Shaping a minibinder for a putative small GTP-binding protein

The starting design is a 64-residue helical minibinder, modelled against a putative small GTP-binding protein from Parabasalia.

Target: MTESAITVKIALIGSSMVGKTTLMVKYCKGTFSEDYIATLGVQFLERQITVKNTPVNIVIWDIGGQKSFMDMLPVCCDGAHVLIFMFDLSNITSLTALRDWYKSAYDCNPSARVFLVGNKFDLYFEQTEEEKIAITNKAKKFAQAIGAPLMYCSNTHSINVKKLFQLIIAQVFGLDPRIEQCSDPNEPIVIY

Starting binder: NLSPEEELRFNAEIFIELTVYTAKRTGASPEKLLKKYISKGNFSDEFIKELYKAFEEYEKEQAQ

Predicted structure:
């Protein structure tokens, strides 16, 4: 492999079963690392992209969501340019759980850019208005408190997966993402 | 399902593998990097003990 001039490390953080691994695989399709660490709780994949004619390696570290994997945060967050805090839009407990994950990750790497991602928009869409409002209000408050863009995604329906990484790349490289914002909780949210 | 002791050892082995990987890509000393992570982490004494055991095994493999 020819080493690119630039490597961007991204860590995916959040509870079990929120769709972190699926998001990573969906984004990196066709660029799987044969050296999966096929041990409990940590995997990473690479994808090479081009930004303004410069090759860039995107390396995504997928950290298992069990509480014991908080011990992995120092090595997983070290050198990370971006931390993605991911929750399940159909499970408000997964959002509440991010508070401890964020504090531990911030202690390890306070300079990384942070993103808040609500996954499983397809399941969220089927919830009552009260449920949607409750989780969205909490998500907006948390995103504001940690200074993070907020995005709603669906891996299974390919909602906002590409846009998420376009926004990440744009912010890392100081570019205009050319992505329209949406704060309507009945639509896939994009706030940055 | 692993016992708590087995899980701790398994996690320490993974941690060392990730530390060595990171050191290789950054040109850092694995030992210095491990000590940095221990100082930054809020690790139990038991986990630290398992980390050093796993690191000693790594060093033995390098001596071969």
């Amino acid at each position: 492999m020819t080493e690119s001039a630039i490597t961007v490390k991204i860590a995916l953080i959040g509870s079990s079963m929120v769709g972190k691994t699926t998001l990573m695989v969906k984004y990196c399709k066709g660029t799987f690392s044969e050296d999966y660490i096929a041990t409990l709780g940590v995997q990473f994949l690479e994808r090479q992209i081009t930004v303004k004619n410069t090759p860039v390696n995107i390396v995504i570290w997928d950290i298992g969501g069990q509480k014991s994997f908080m011990d992995m945060l120092p090595v997983c967050c070290d050198g990370a340019h971006v931390l993605i805090f991911m929750f399940d839009l159909s499970n408000i407990t997964s959002l509440t759980a991010l508070r401890d994950w964020y504090k531990s990750a911030y202690d390890c790497n306070p300079s990384a850019r942070v993103f808040l991602v609500g996954n499983k928009f397809d399941l969220y869409f089927e919830q009552t208005e009260e449920e949607k409002i409750a989780i969205t209000n909490k998500a907006k408050k948390f995103a504001q408190a940690i200074g993070a863009p907020l995005m709603y995604c669906s891996n299974t329906h390919s909602i906002n997966v590409k846009k998420l990484f376009q926004l990440i790349i744009a912010q890392v490289f100081g570019l205009d993402p050319r992505i329209e914002q949406c704060s309507d909780p009945n639509e896939p949210i994009v706030i940055y | 399902n692993l016992s708590p002791e087995e899980e701790l050892r398994f996690n320490a082995e993974i941690f060392i593998e990730l530390t060595v990987y990171t050191a290789k890509r950054t040109g850092a000393s694995p030992e210095k990097l491990l000590k940095k992570y221990i100082s930054k982490g809020n690790f139990s004494d038991e986990f630290i003990k398992e980390l050093y055991k796993a690191f000693e095994e790594y060093e033995k493999e390098q001596a071969q």

All structures and outcomes here are computed predictions, untested by experiment.

The binder's first helix supplies most contacts, laying F15, L18 and Y21 across a largely nonpolar target surface that includes F44, W61, M72 and V75. On the second helix, binder K36 and Y37 engage target D78, while binder F43 in a loop and F47 on the third helix rest against target D71. Each candidate modifies the best design so far, and its changes carry forward only if the prediction improves.

Problem: How do F15H+K40L affect the predicted favourability of binding?

Solution: It goes down. Binder H15 hydrogen-bonds to the backbone of target D71 but loses phenylalanine's contact with P74, and binder L40 reaches target C108. The new contacts may not repay putting a polar ring on a greasy patch.

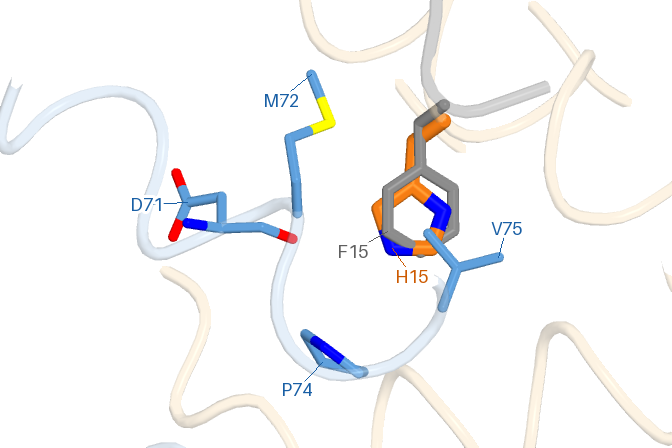
F15H beside target D71, M72, P74 and V75, with the old side chain gray, the new one orange and target residues blue. The close-ups each come from a single predicted structure, whose polar contacts are dashed; only those that persist from model to model count as bonds in the text.

Problem: A quick check on E7A+N11H+E17N+F47L: gain, loss or wash?

Solution: A large predicted loss. The binder cannot be placed reliably, so its new contacts are unknown. Alanine cannot reproduce binder E7's hydrogen bond to target S68, but any of the four changes could contribute.

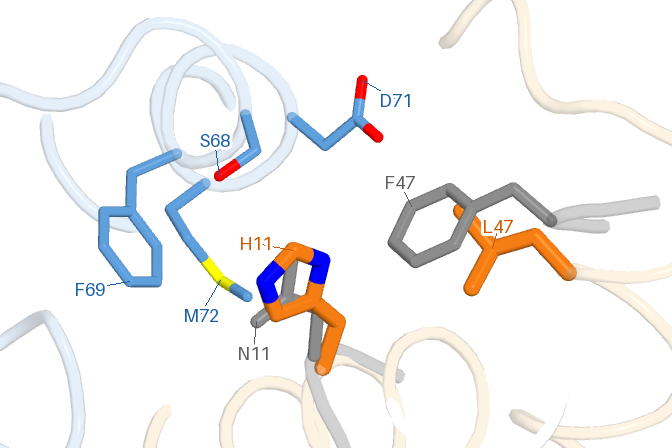
N11H+F47L with target S68, F69, D71 and M72.

Problem: Would you expect E7S+F15I+T19Y+Y37V to loosen the binder's hold?

Solution: Yes, the predicted hold loosens greatly, leaving no trustworthy arrangement. Binder F15 and Y37 both covered target P74 and V75, so removing their rings plausibly undermines that patch.

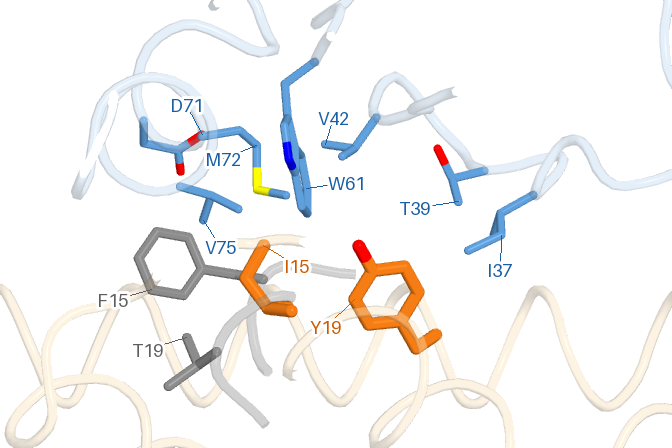
F15I+T19Y with target W61, D71, M72 and V75.

Problem: Does N11I+T22W bind more tightly than the best design so far?

Solution: No, it is predicted to bind less tightly. Binder I11 adds contacts with target S68 and F69, while binder W22 lies against target K9 and W61 and hydrogen-bonds to D78. These added contacts do not explain the decline.

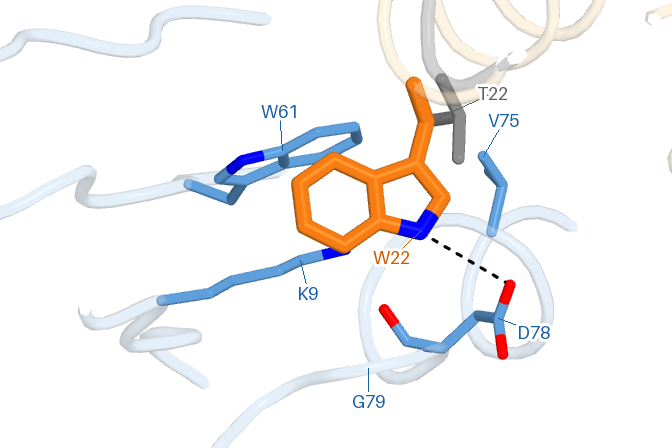
T22W among target K9, W61, D78 and G79.

Problem: Would you keep F15I+Y21F or drop it?

Solution: Drop it; predicted binding suffers badly, and the binder's placement is uncertain. F15I removes a ring that lay on target M72, P74 and V75. It appears in a second steep decline, although the hydroxyl lost from binder Y21 may also matter.

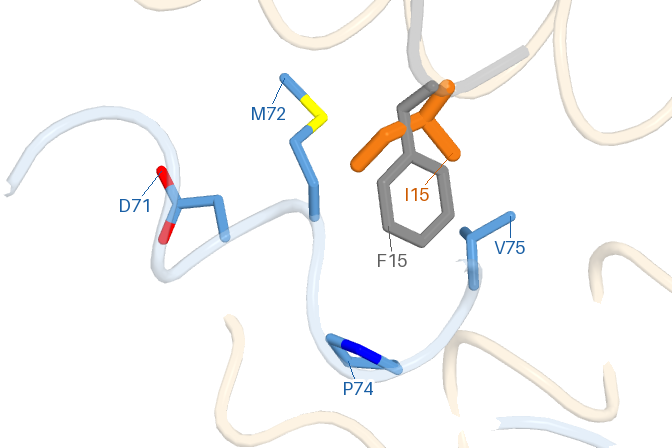
F15I beside target D71, M72, P74 and V75.

Problem: Would the binder bind better or worse after L2R+E7I?

Solution: Worse, the prediction says. The binder sits differently, with its R2 forming a salt bridge to target E46 and its I7 touching target V42. Binder E7's former hydrogen bond to target S68 may have helped set the original orientation.

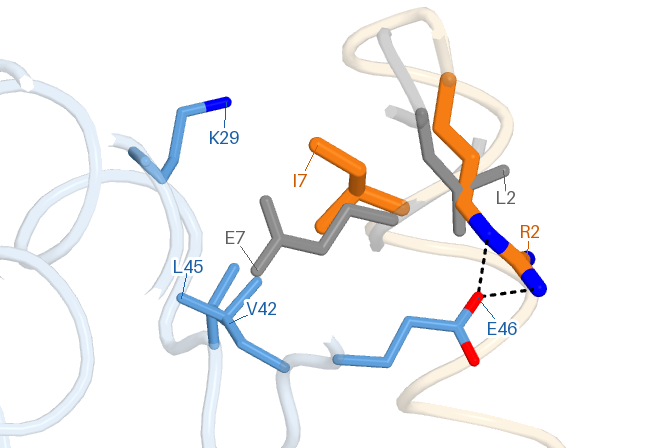
L2R+E7I with target K29, V42, L45 and E46, the old binder overlaid on the new pose.

Problem: What do F10Q+T22Q do to the predicted favourability of binding?

Solution: It goes up, and both changes carry forward. Where binder T22 only grazed the target, Q22 rests on target W61 and hydrogen-bonds to K9 and the backbone of D78. Glutamine's reach and its ability to both donate and accept hydrogen bonds seem to suit this polar edge. Binder Q10 gives up contact with target L40, though neither change is tested alone.

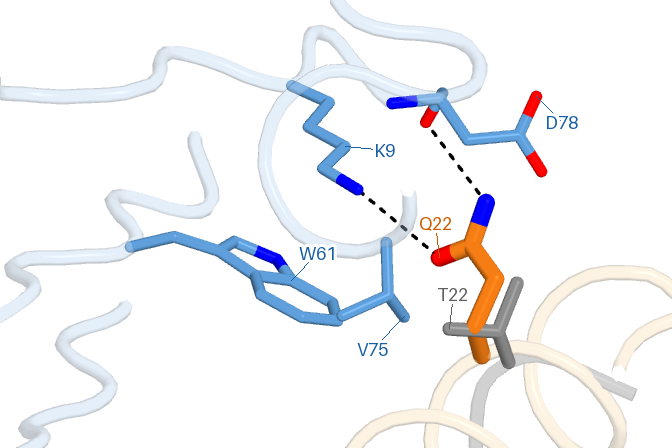
T22Q among target K9, W61, V75 and D78.

Problem: Is Y21W+F47V a gain, a loss or a wash?

Solution: A large predicted loss, with no dependable model of the complex. Tryptophan may be too bulky where binder Y21 met target F44 and W61, and valine may be too short to replace binder F47 against target D71.

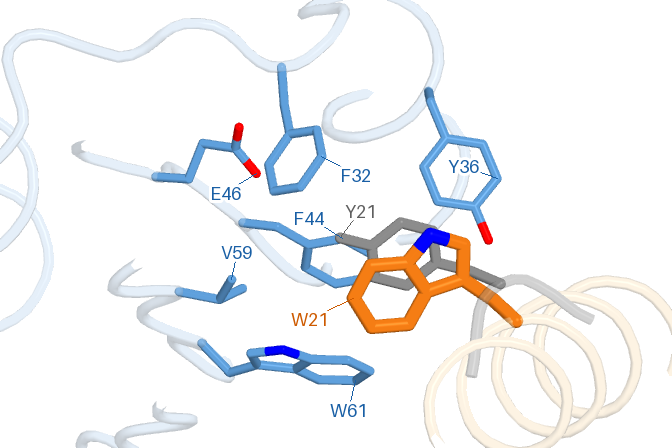
Y21W near target F44, E46, V59 and W61.

Problem: Would you expect Y21W+Q22K+R25Y+F43Y to loosen the hold?

Solution: Yes, the modelled hold is far looser, and the binder finds no clear position. Q22K puts a positive charge where glutamine hydrogen-bonded to the positive target K9. Repulsion is plausible, but Y21W is again a suspect.

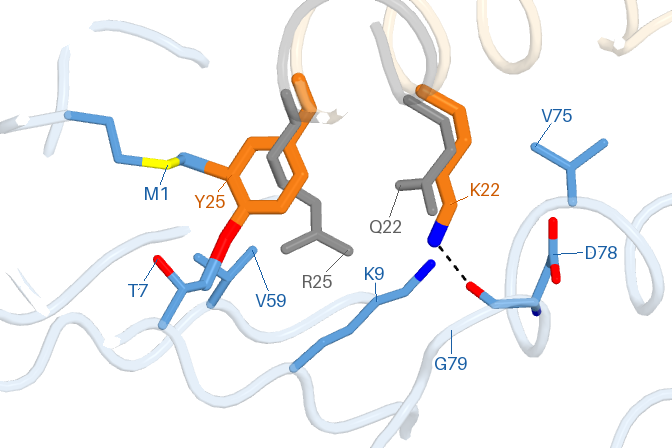
Q22K+R25Y near target T7, K9, V59 and D78.

Problem: Does N11L+F47N bind more tightly than the best design so far?

Solution: No, less tightly in the prediction. Binder L11 gains target L40 and M70, and binder N47 hydrogen-bonds to the backbone of target F69. However, binder positions 7 and 11 both lose hydrogen bonds to target S68, which may outweigh the additions.

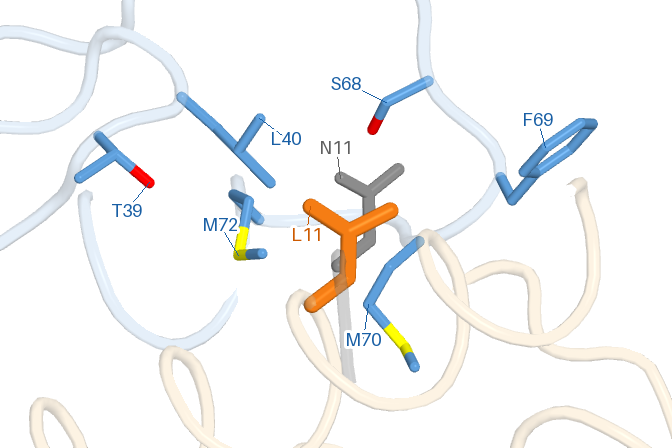
N11L among target L40, S68, F69, M70 and M72.

Problem: Would you keep N11H+T19Y or drop it?

Solution: Drop it; computed binding suffers greatly, and no reliable arrangement emerges. Histidine may disturb binder N11's fit against target S68 and M72, or tyrosine may crowd target V75, which binder T19 only brushed.

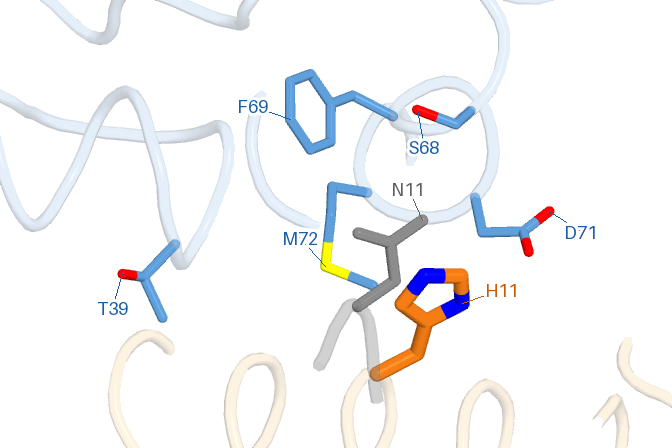
N11H near target S68, F69, D71 and M72.

Problem: Would binding be better or worse after I14L+E17A?

Solution: Better, as modelled, and both changes stay. Binder L14 retains target L40 and M72 and adds V42 and F69. Binder A17 settles against target I37, where glutamate had no lasting contact. Together they probably match this nonpolar surface more closely, through leucine's different branching and the removal of a charge.

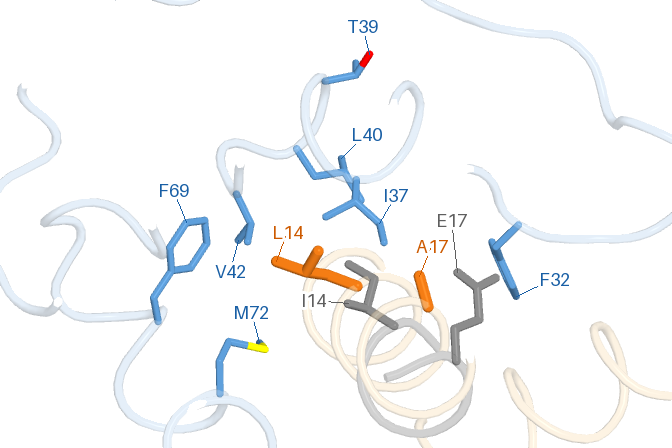
I14L+E17A with target I37, L40, V42, F69 and M72.

Problem: How does the predicted favourability of binding respond to L14W+Y21V?

Solution: It goes down. Despite its size, binder W14 loses target V42 and F69, suggesting a poorer fit. Binder V21 keeps target F44 and W61 but gives up E34 and a hydrogen bond to E46. Binder E7 also lets go of target S68.

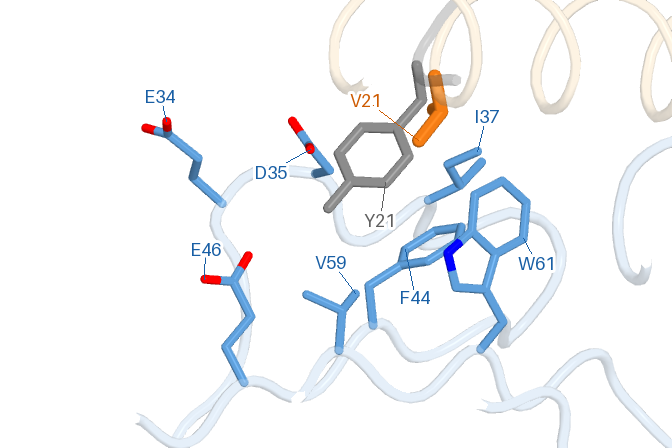
Y21V near target E34, F44, E46 and W61.

Problem: A quick check on A12G+E13Q+Y21V+R25L: gain, loss or wash?

Solution: A predicted gain, so all four carry forward. Binder Q13 hydrogen-bonds to target Y36 and binder L25 leans on target W61, each replacing a marginal contact. Binder G12 makes no lasting contact. Binder V21 touches target F44 and W61 just as in the previous candidate, so the differing outcomes probably reflect the accompanying changes.

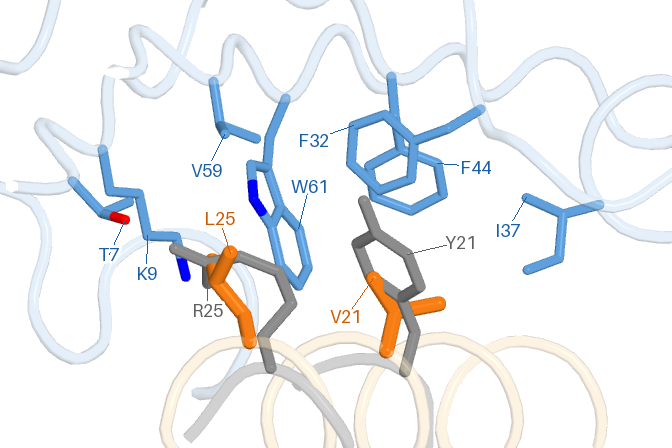
Y21V+R25L with target K9, F44, V59 and W61.

Problem: Would you expect Q22E+K36I+Y37F+F43Y to loosen the hold?

Solution: Yes, the predicted hold loosens sharply. Binder E22 gains a salt bridge to target K9 but brings negative charge close to target D78, which also loses its salt bridge with binder K36 and its hydrogen bonds with binder Q22 and Y37. Stripping this acid of its partners probably costs more than binder Y43 recovers by bonding to the backbone of target D71.

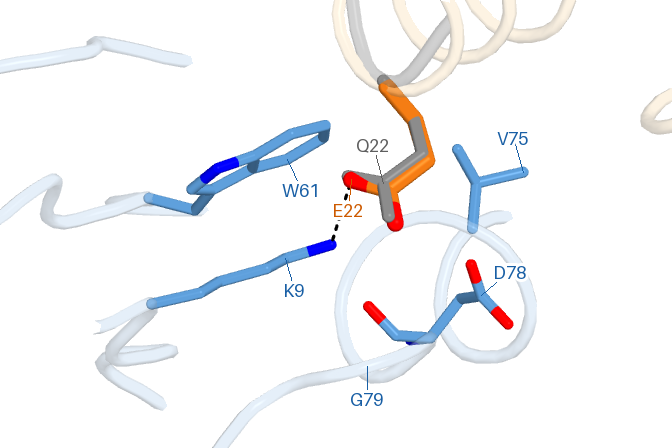
Q22E among target K9, W61 and D78.

Problem: Does L18V+V21K+L33F+Y37Q bind more tightly than the best design so far?

Solution: No, it is predicted to bind far less tightly, with its position unresolved. Likely costs include shortening binder L18 against target F44, W61, M72 and V75, putting lysine beside those aromatic rings, and removing binder Y37 from target P74, V75 and D78.

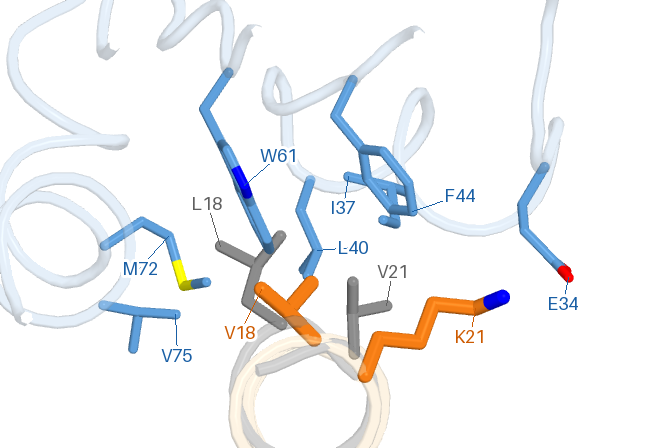
L18V+V21K with target F44, W61, M72 and V75.

The best design overall carries F10Q+A12G+E13Q+I14L+E17A+Y21V+T22Q+R25L and is predicted to bind far better than the start, with a confidently modelled interface.

Final binder: NLSPEEELRQNGQLFIALTVVQAKLTGASPEKLLKKYISKGNFSDEFIKELYKAFEEYEKEQAQ

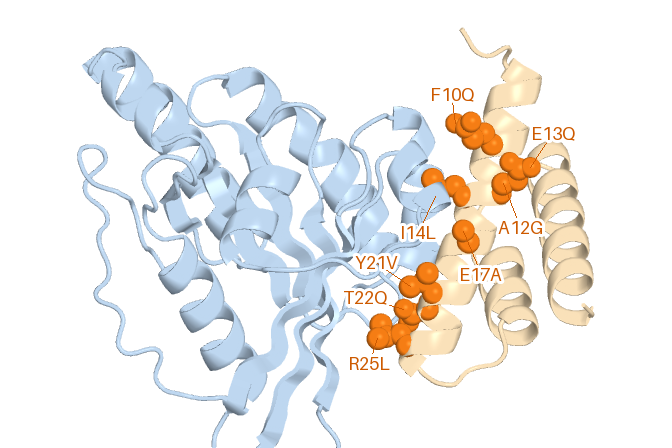
The final complex, with the target pale blue, the binder pale orange and side chains that differ from the start as orange spheres.

The predictions favour a nonpolar face on the binder's first helix: L14 against target L40, V42 and F69, F15 over target M72 and V75, a small A17 at target I37, and aliphatic L18, V21 and L25 around target W61. At the edges they favour matched polar partners: binder E7 for target S68, binder Q13 for target Y36, a neutral Q22 between target K9 and D78, and binder K36 and Y37 for target D78. Binder F43 and F47 remain against target D71.

Since the changes came in groups, individual lessons are tentative. The predictions disfavour candidates that replace binder N11, F15 or Y37, put tryptophan at binder positions 14, 21 or 22, or place a charge at 22, even when new contacts appear.